The target is the tail terminator from Victivallis.

Target sequence: MMIDEIEVELKLTEWAADVLGLAIDSGIYRGSIPSGARSGVAVMLHEEIRDATLRPSTYNVQILGKFAGDDARDDALRMRARLAAAVPRFGVTVDGVTFTAIQPRGGGEPYRADDDGEIKTYMSVNLLVSVLTNRP

Starting binder: DVLKEVFAFLDPIKKKNPKLYEKLYRLVKAFLKLKPFFFAGGKDPDDKEDNLIKRAKLLSDLYELIEENGYDPKFIYKIMKIFNRFFRRR

Here is the predicted structure of the unmutated complex.
């Protein structure tokens, strides 16, 4: 059975939730930040880097933070610092899904942008994530 | 020494399956030769995308080699713990 990309994204979100000390569906979300949330973190599984001989599937991943209020920049920097302390990580299993590698691909400085009439602070952390696939 | 720890763990394979041992040895050495990277104080790592992909492929080959020879993937868990210490020391 091949691993489901939705499940991979969810289990990676669980890993990131633990790293950031955030509650799933309250502060950190799989795939996107809900439109009603002024602040939040999303874990987004992007394109797979496929090789026909490569056993673990490898994905580009973005962890994107959107932060509102007076502490927004500090929240963004805290997100960056916690993720930086947690990667690279080799060989971690989250509820039956094994990530063979979670590697930093870079991140930037926090940046400010308008979101529905309010200036938010954003932080993007990019990862390369390798996942062990099931085989019969 | 990282190599010493890893190869002490692999030593029982050397006598029983020297071909497997040589393949494991080469994969581990290749993996360790890739420069470590880290986020430090908000700076981007100096690692390149090609190194990240090469590292992922080497880990894939390592897992596949272990599985093909009938070992439980947990067999390399100690090796992964050593890698995590080596690459995250800063």
């Amino acid at each position: 059975m091949m691993i489901d990309e939705i499940e991979v994204e969810l289990k990676l979100t669980e890993w990131a939730a633990d790293v950031l000390g955030l509650a799933i569906d309250s502060g950190i979300y799989r795939g996107s930040i809900p439109s009603g949330a002024r602040s939040g973190v999303a874990v987004m599984l992007h394109e797979e880097i496929r090789d026909a001989t490569l056993r673990p599937s490898t994905y580009n991943v973005q962890i994107l933070g959107k932060f509102a209020g007076d502490d927004a920049r500090d929240d963004a920097l805290r997100m960056r610092a916690r993720l930086a302390a947690a990667v690279p990580r080799f060989g971690v299993t989250v509820d039956g899904v094994t990530f063979t590698a979670i590697q930093p691909r870079g991140g930037g400085e926090p940046y400010r942008a308008d979101d529905d009439g309010e200036i938010k602070t954003y932080m993007s952390v990019n990862l390369l994530v390798s996942v062990l696939t099931n085989r019969p | 020494d990282v190599l010493k720890e890893v190869f002490a763990f692999l030593d029982p394979i050397k006598k029983k399956n020297p071909k497997l041992y040589e393949k494991l040895y080469r994969l581990v050495k290749a993996f360790l030769k890739l420069k470590p990277f880290f986020f430090a104080g908000g700076k981007d790592p100096d690692d390149k995308e090609d190194n990240l992909i090469k590292r992922a492929k080497l880990l894939s080959d390592l897992y596949e080699l272990i599985e093909e020879n009938g070992y439980d993937p947990k067999f390399i868990y100690k090796i992964m713990k050593i890698f995590n210490r080596f690459f995250r020391r800063r």

Every structure here is a prediction, and all binding outcomes are inferred from those structures, with none measured.

Q: How does K57V+R89E change predicted binding?

A: It boosts it greatly, and the mutant becomes the running best. In binder helix 3, Lys57 lay against target Leu54, whereas Val57 only grazes target Arg55 and Pro56. Removing positive charge near that arginine may help. Binder loop position 89 has no steady contact either way, and neither mutation can be credited alone.

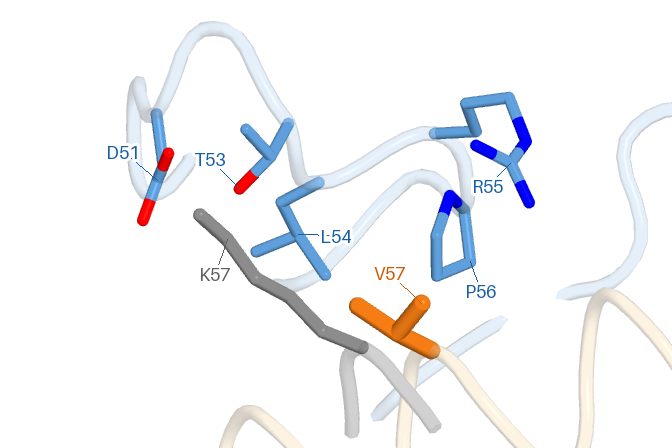
K57V near target Leu54, Arg55 and Pro56, with the old side chain gray, the new one orange and target residues blue. In every panel, a dashed line is a polar contact in that particular model; the description keeps to bonds found in a majority of the models.

Q: Judge the A56G+P73K+Y77Q mutant: does predicted binding drop?

A: No, it climbs, and all three mutations are carried forward. Binder position 56, in helix 3, keeps light contact with target Pro56 and Ser130 while trading Thr58 and Gln103 for Thr100 and Ala101. Binder positions 73 and 77, in helix 4, make no steady contact before or after. Glycine might allow a closer fit, but the contacts explain little.

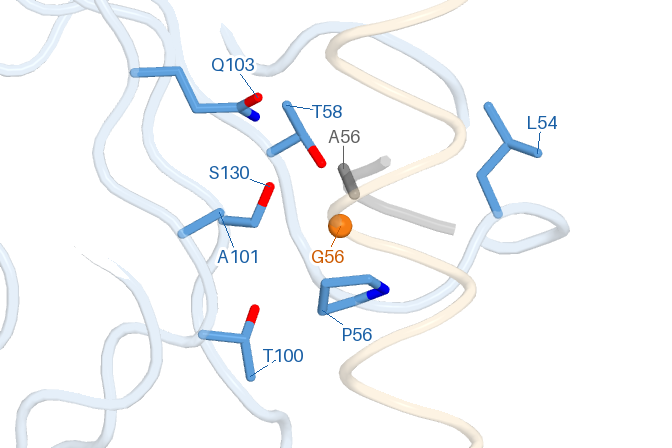
A56G among target Pro56, Thr100, Ala101, Gln103 and Ser130.

Q: E49S+L59A+F87Y: good idea or bad idea for binding?

A: Bad idea; predicted binding drops sharply, and the running best stays. In binder helix 3, Ser49 replaces a salt bridge to target Arg105 with a hydrogen bond, and Ala59 keeps target Thr100 but loses Phe90. In helix 4, the binder's Tyr87 keeps target Phe90 but loses Pro88. Any of these could contribute.

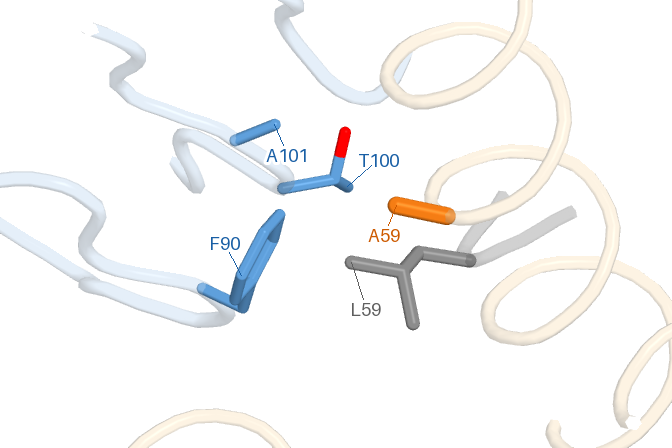
L59A beside target Phe90, Thr100 and Ala101.

Q: If I introduce E49D+R55T+E64R, does predicted binding go down?

A: Yes, it drops, so these helix 3 mutations are discarded. Binder Asp49 preserves the salt bridge to target Arg105, but binder Thr55 loses the hydrogen bond to target Gln103. Binder Glu64 paired with target Arg55 and Arg135, and its replacement puts positive charge beside target Arg55. That repulsion may outweigh a new hydrogen bond to the target's Thr133 backbone.

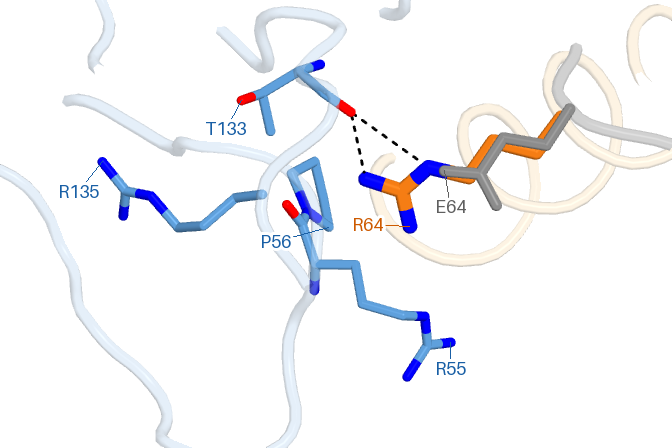
E64R near target Arg55, Thr133 and Arg135.

Q: Tighter or looser binding after E49V+D61S?

A: Looser, by prediction, and the running best is unchanged. Binder helix 3 gives up salt bridges from Glu49 to target Arg105 and from Asp61 to target Arg55. The valine only brushes its arginine, and the serine has no steady partner. These target arginines appear to prefer acidic neighbors.

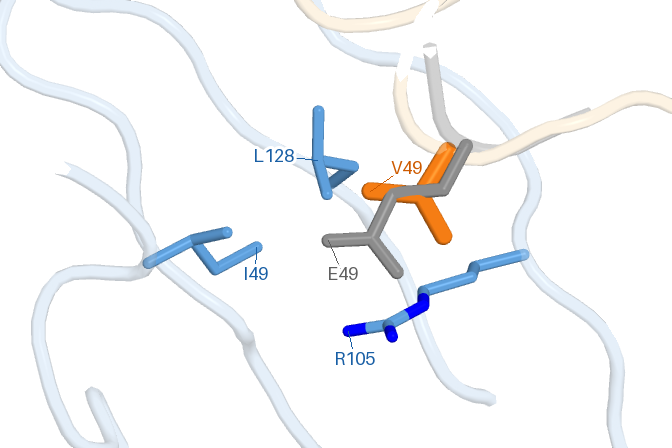
E49V beside target Ile49, Arg105 and Leu128.

Q: What does V57I+F83Y+N84Y do to predicted binding?

A: It erodes it badly, and the mutant is set aside. No reliable bound arrangement emerges, so only the old contacts are known. Binder Val57 rested on target Pro56, while in helix 4 binder Phe83 skimmed target Phe90 and binder Asn84 hydrogen-bonded to that residue's backbone. All three replacements are larger, so crowding is possible.

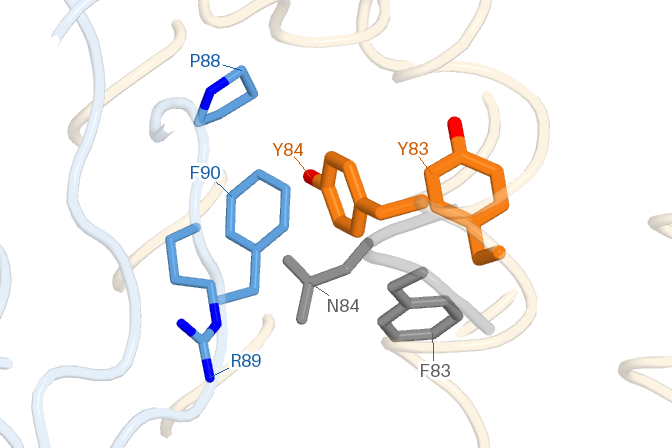
N84Y and F83Y near target Pro88, Arg89 and Phe90, with the mutant laid onto the earlier design's pose.

Q: Judge R55N+M80Y+F87L: does predicted binding fall?

A: Yes, steeply, and none of these is kept. Binder Asn55 still hydrogen-bonds to target Gln103 but no longer reaches Phe90. In binder helix 4, Tyr80 and Leu87 keep their predecessors' partners around target Phe90, while binder Tyr63 loses target Thr100. So much is preserved that the contacts hardly explain the size of the loss.

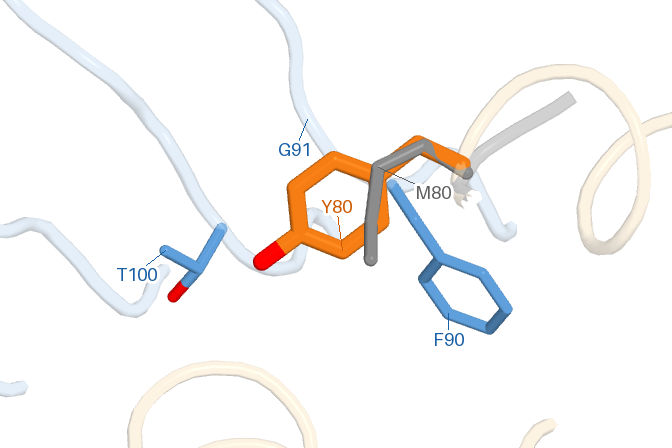
M80Y beside target Phe90, Gly91 and Thr100.

Q: Is L59A on its own a good or a bad idea?

A: Good idea; predicted affinity rises, making this the running best. Binder Leu59 touched target Phe90 and Thr100, and the alanine keeps only Phe90. Binder Ser60 now nestles against target Thr100 and hydrogen-bonds to it, and binder Glu64 reaches target Leu132. The smaller side chain may let helix 3 settle closer. The loss with E49S+L59A+F87Y therefore probably came from the other mutations.

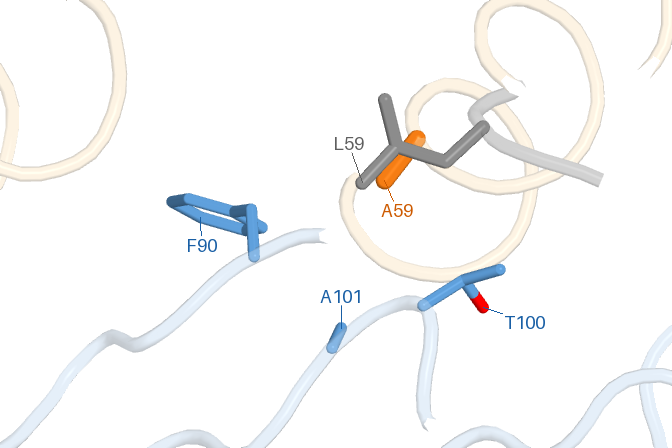
L59A with target Phe90, Thr100 and Ala101.

Q: If I introduce F38Q+E64R, does binding go down?

A: Yes, it is predicted to drop a long way, and the running best stands. Binder loop position 38 has no steady contact in either form. Binder Arg64 hydrogen-bonds to target Thr133, but forfeits the Leu132 contact and again turns a salt bridge with target Arg55 into a meeting of like charges. That makes it the likelier culprit.

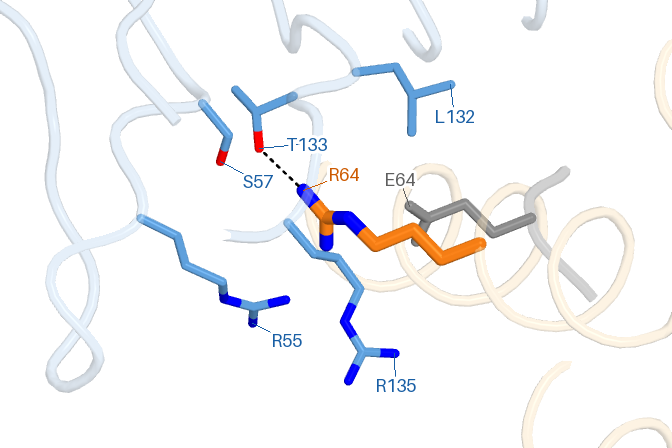
E64R near target Arg55, Leu132, Thr133 and Arg135.

Q: Tighter or looser after E49K+Y63A+F87L?

A: Far looser in the prediction, so the mutant is dropped. It cannot be placed on the target with confidence. Binder Lys49 reverses the charge that paired with target Arg105. Binder Ala63 removes a helix 3 ring that covered target Gly91, Thr98, Thr100 and Leu132, and binder Leu87 removes the ring next to target Phe90. Each could plausibly hurt.

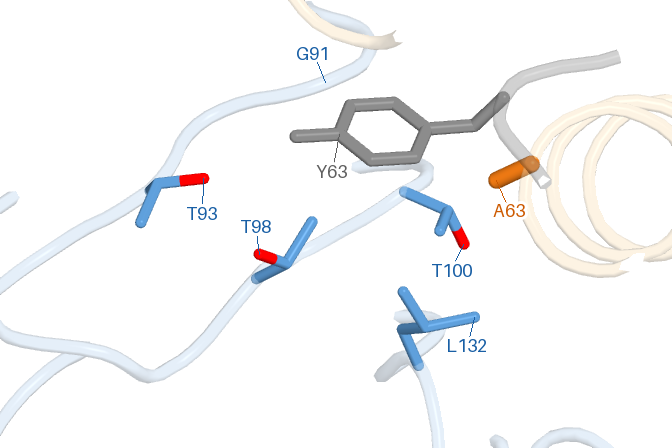
Y63A facing target Gly91, Thr98, Thr100 and Leu132.

Q: Briefly, how does F31Y+N84E+F87R change predicted binding?

A: It weakens it greatly, and nothing is carried forward. Binder Phe31, in helix 2, sat against target Phe90, which the tyrosine only grazes. Binder Arg87 leaves that ring for target Pro88 and the Val87 backbone. Binder Glu84 keeps the backbone hydrogen bond to target Phe90 and adds a salt bridge to target Arg89, but this apparently cannot offset the thinner aromatic cover.

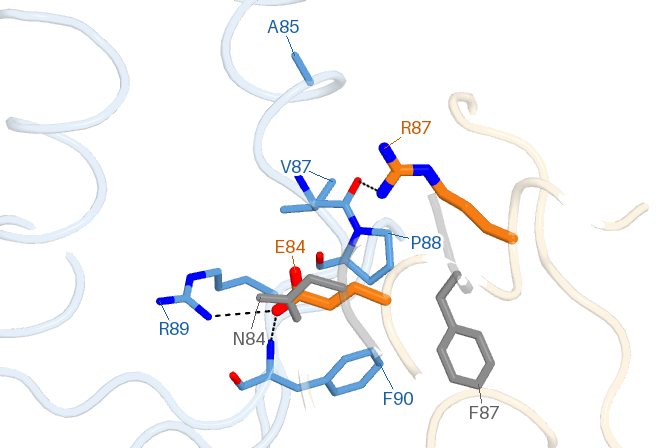
N84E and F87R near target Val87, Pro88, Arg89 and Phe90.

Q: Judge R55H+A59S+F87Y: does predicted binding drop?

A: Yes, heavily, leaving the running best in place. The modelled complex is too uncertain to give new contacts. Binder Arg55 had hydrogen-bonded to target Gln103, and binder Ala59 and Phe87 both met target Phe90. Adding hydroxyls beside that nonpolar ring may be unfavorable.

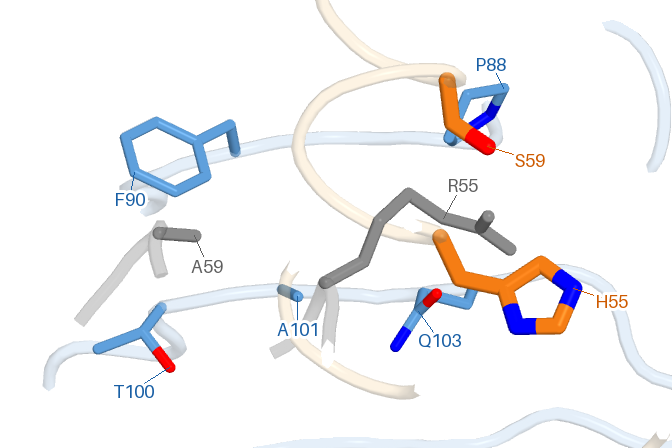
R55H and A59S near target Phe90, Thr100 and Gln103.

Q: R55M+E64I+K73V: good or bad for binding?

A: Bad; predicted binding falls markedly, and the mutant is discarded. Binder Met55 gains contact with target Phe90 but loses the hydrogen bond to Gln103. Binder Ile64 touches target Arg55 and Leu132 but cannot form a salt bridge. Binder Val73 loses the lysine's faint contact with target Thr93 and Thr98. Nonpolar contact seems a poor substitute for these polar links.

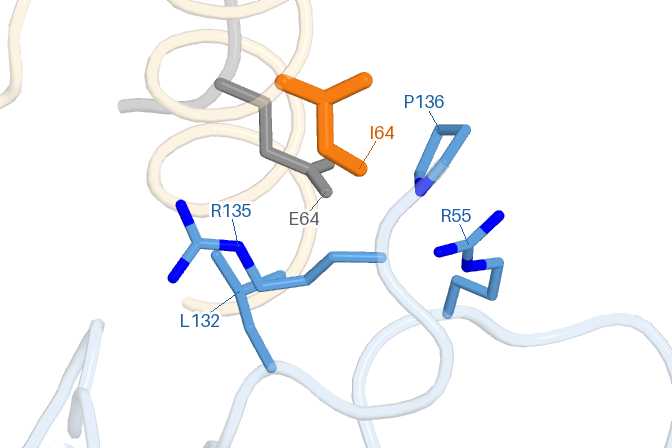
E64I beside target Arg55, Leu132 and Arg135.

Q: If I introduce only F87Y, does predicted binding go down?

A: Yes, sharply, so Phe87 stays in the binder. The tyrosine still meets target Phe90, while binder Ala59 shifts from target Phe90 to Thr100. These modest changes do not explain the loss, though a hydroxyl may be costly in this nonpolar spot. F87Y could account for much of the decline in both earlier mutants that carried it.

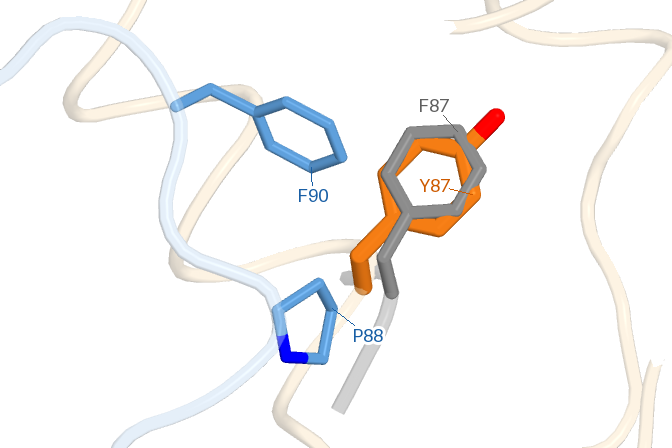
F87Y beside target Pro88 and Phe90.

Q: Tighter or looser binding after L52I+Y63N?

A: Much looser, as modelled, and neither mutation is kept. Binder Leu52, in helix 3, lay against target Gln103, Arg105 and Leu128, with a backbone hydrogen bond to Gln103. Binder Tyr63 covered the patch around target Thr100. The mutant docks differently, with its Ile52 hydrogen-bonding through the backbone to target Gln62 and its Asn63 to the target's Gly31 backbone. One or both original residues probably anchor the helix.

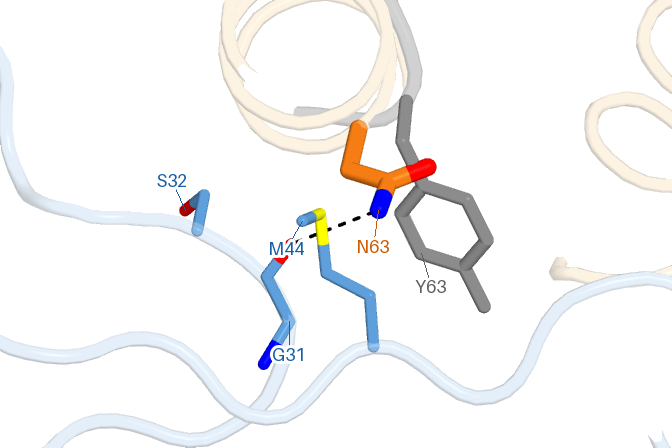
Y63N near target Gly31, Ser32 and Met44, with the old binder laid onto the new pose.

Q: How does F31D+I53Q+F87N change predicted binding?

A: It erodes it severely, and the running best remains. No dependable docking is found. Binder Phe31 and Phe87 both lay against target Phe90, and binder Ile53, in helix 3, lightly touched target Ile49 and Leu128. Making all three polar probably deprives these nonpolar surfaces of suitable partners.

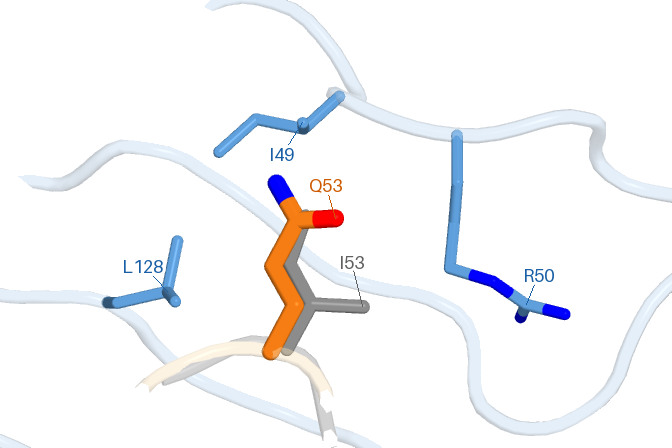
I53Q near target Ile49, Arg50 and Leu128.

The overall best design carries A56G+K57V+L59A+P73K+Y77Q+R89E. It is predicted to bind far better than the start, with a confidently modelled interface.

Final binder: DVLKEVFAFLDPIKKKNPKLYEKLYRLVKAFLKLKPFFFAGGKDPDDKEDNLIKRGVLASDLYELIEENGYDKKFIQKIMKIFNRFFRER

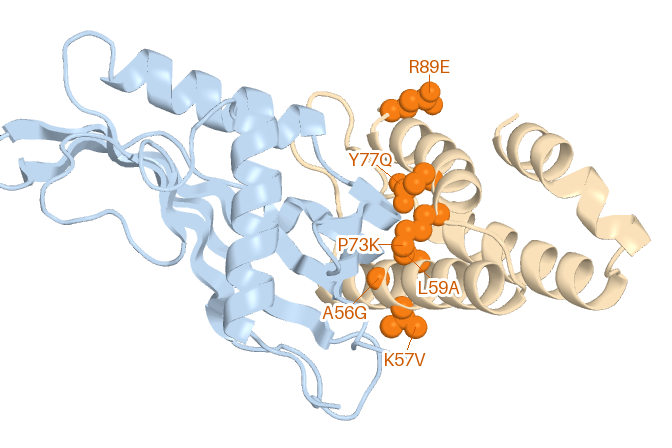
The whole final complex, with the target pale blue, the binder pale orange and side chains that differ from the start as orange spheres.

The predictions favor nonpolar cover for target Phe90, supplied by binder Phe31, Ala59, Met80 and Phe87, with binder Asn84 and Arg88 hydrogen-bonding to the nearby target backbone. Along helix 3, they favor Leu52 against target Gln103, Arg105 and Leu128, and Tyr63 over target Thr100 and Leu132. Small residues suit binder position 59 and possibly 56, and binder Ser60 hydrogen-bonds to target Thr100. The favored polar links run from binder Glu49 to target Arg105, binder Glu64 to target Arg55, and binder Arg55 to target Gln103.

The predictions argue against removing or reversing those acidic charges, shrinking binder Tyr63, or replacing binder Phe87, even with tyrosine. Only the benefit of L59A and the cost of F87Y were isolated, and the other preferences are inferred from contacts and combined mutations.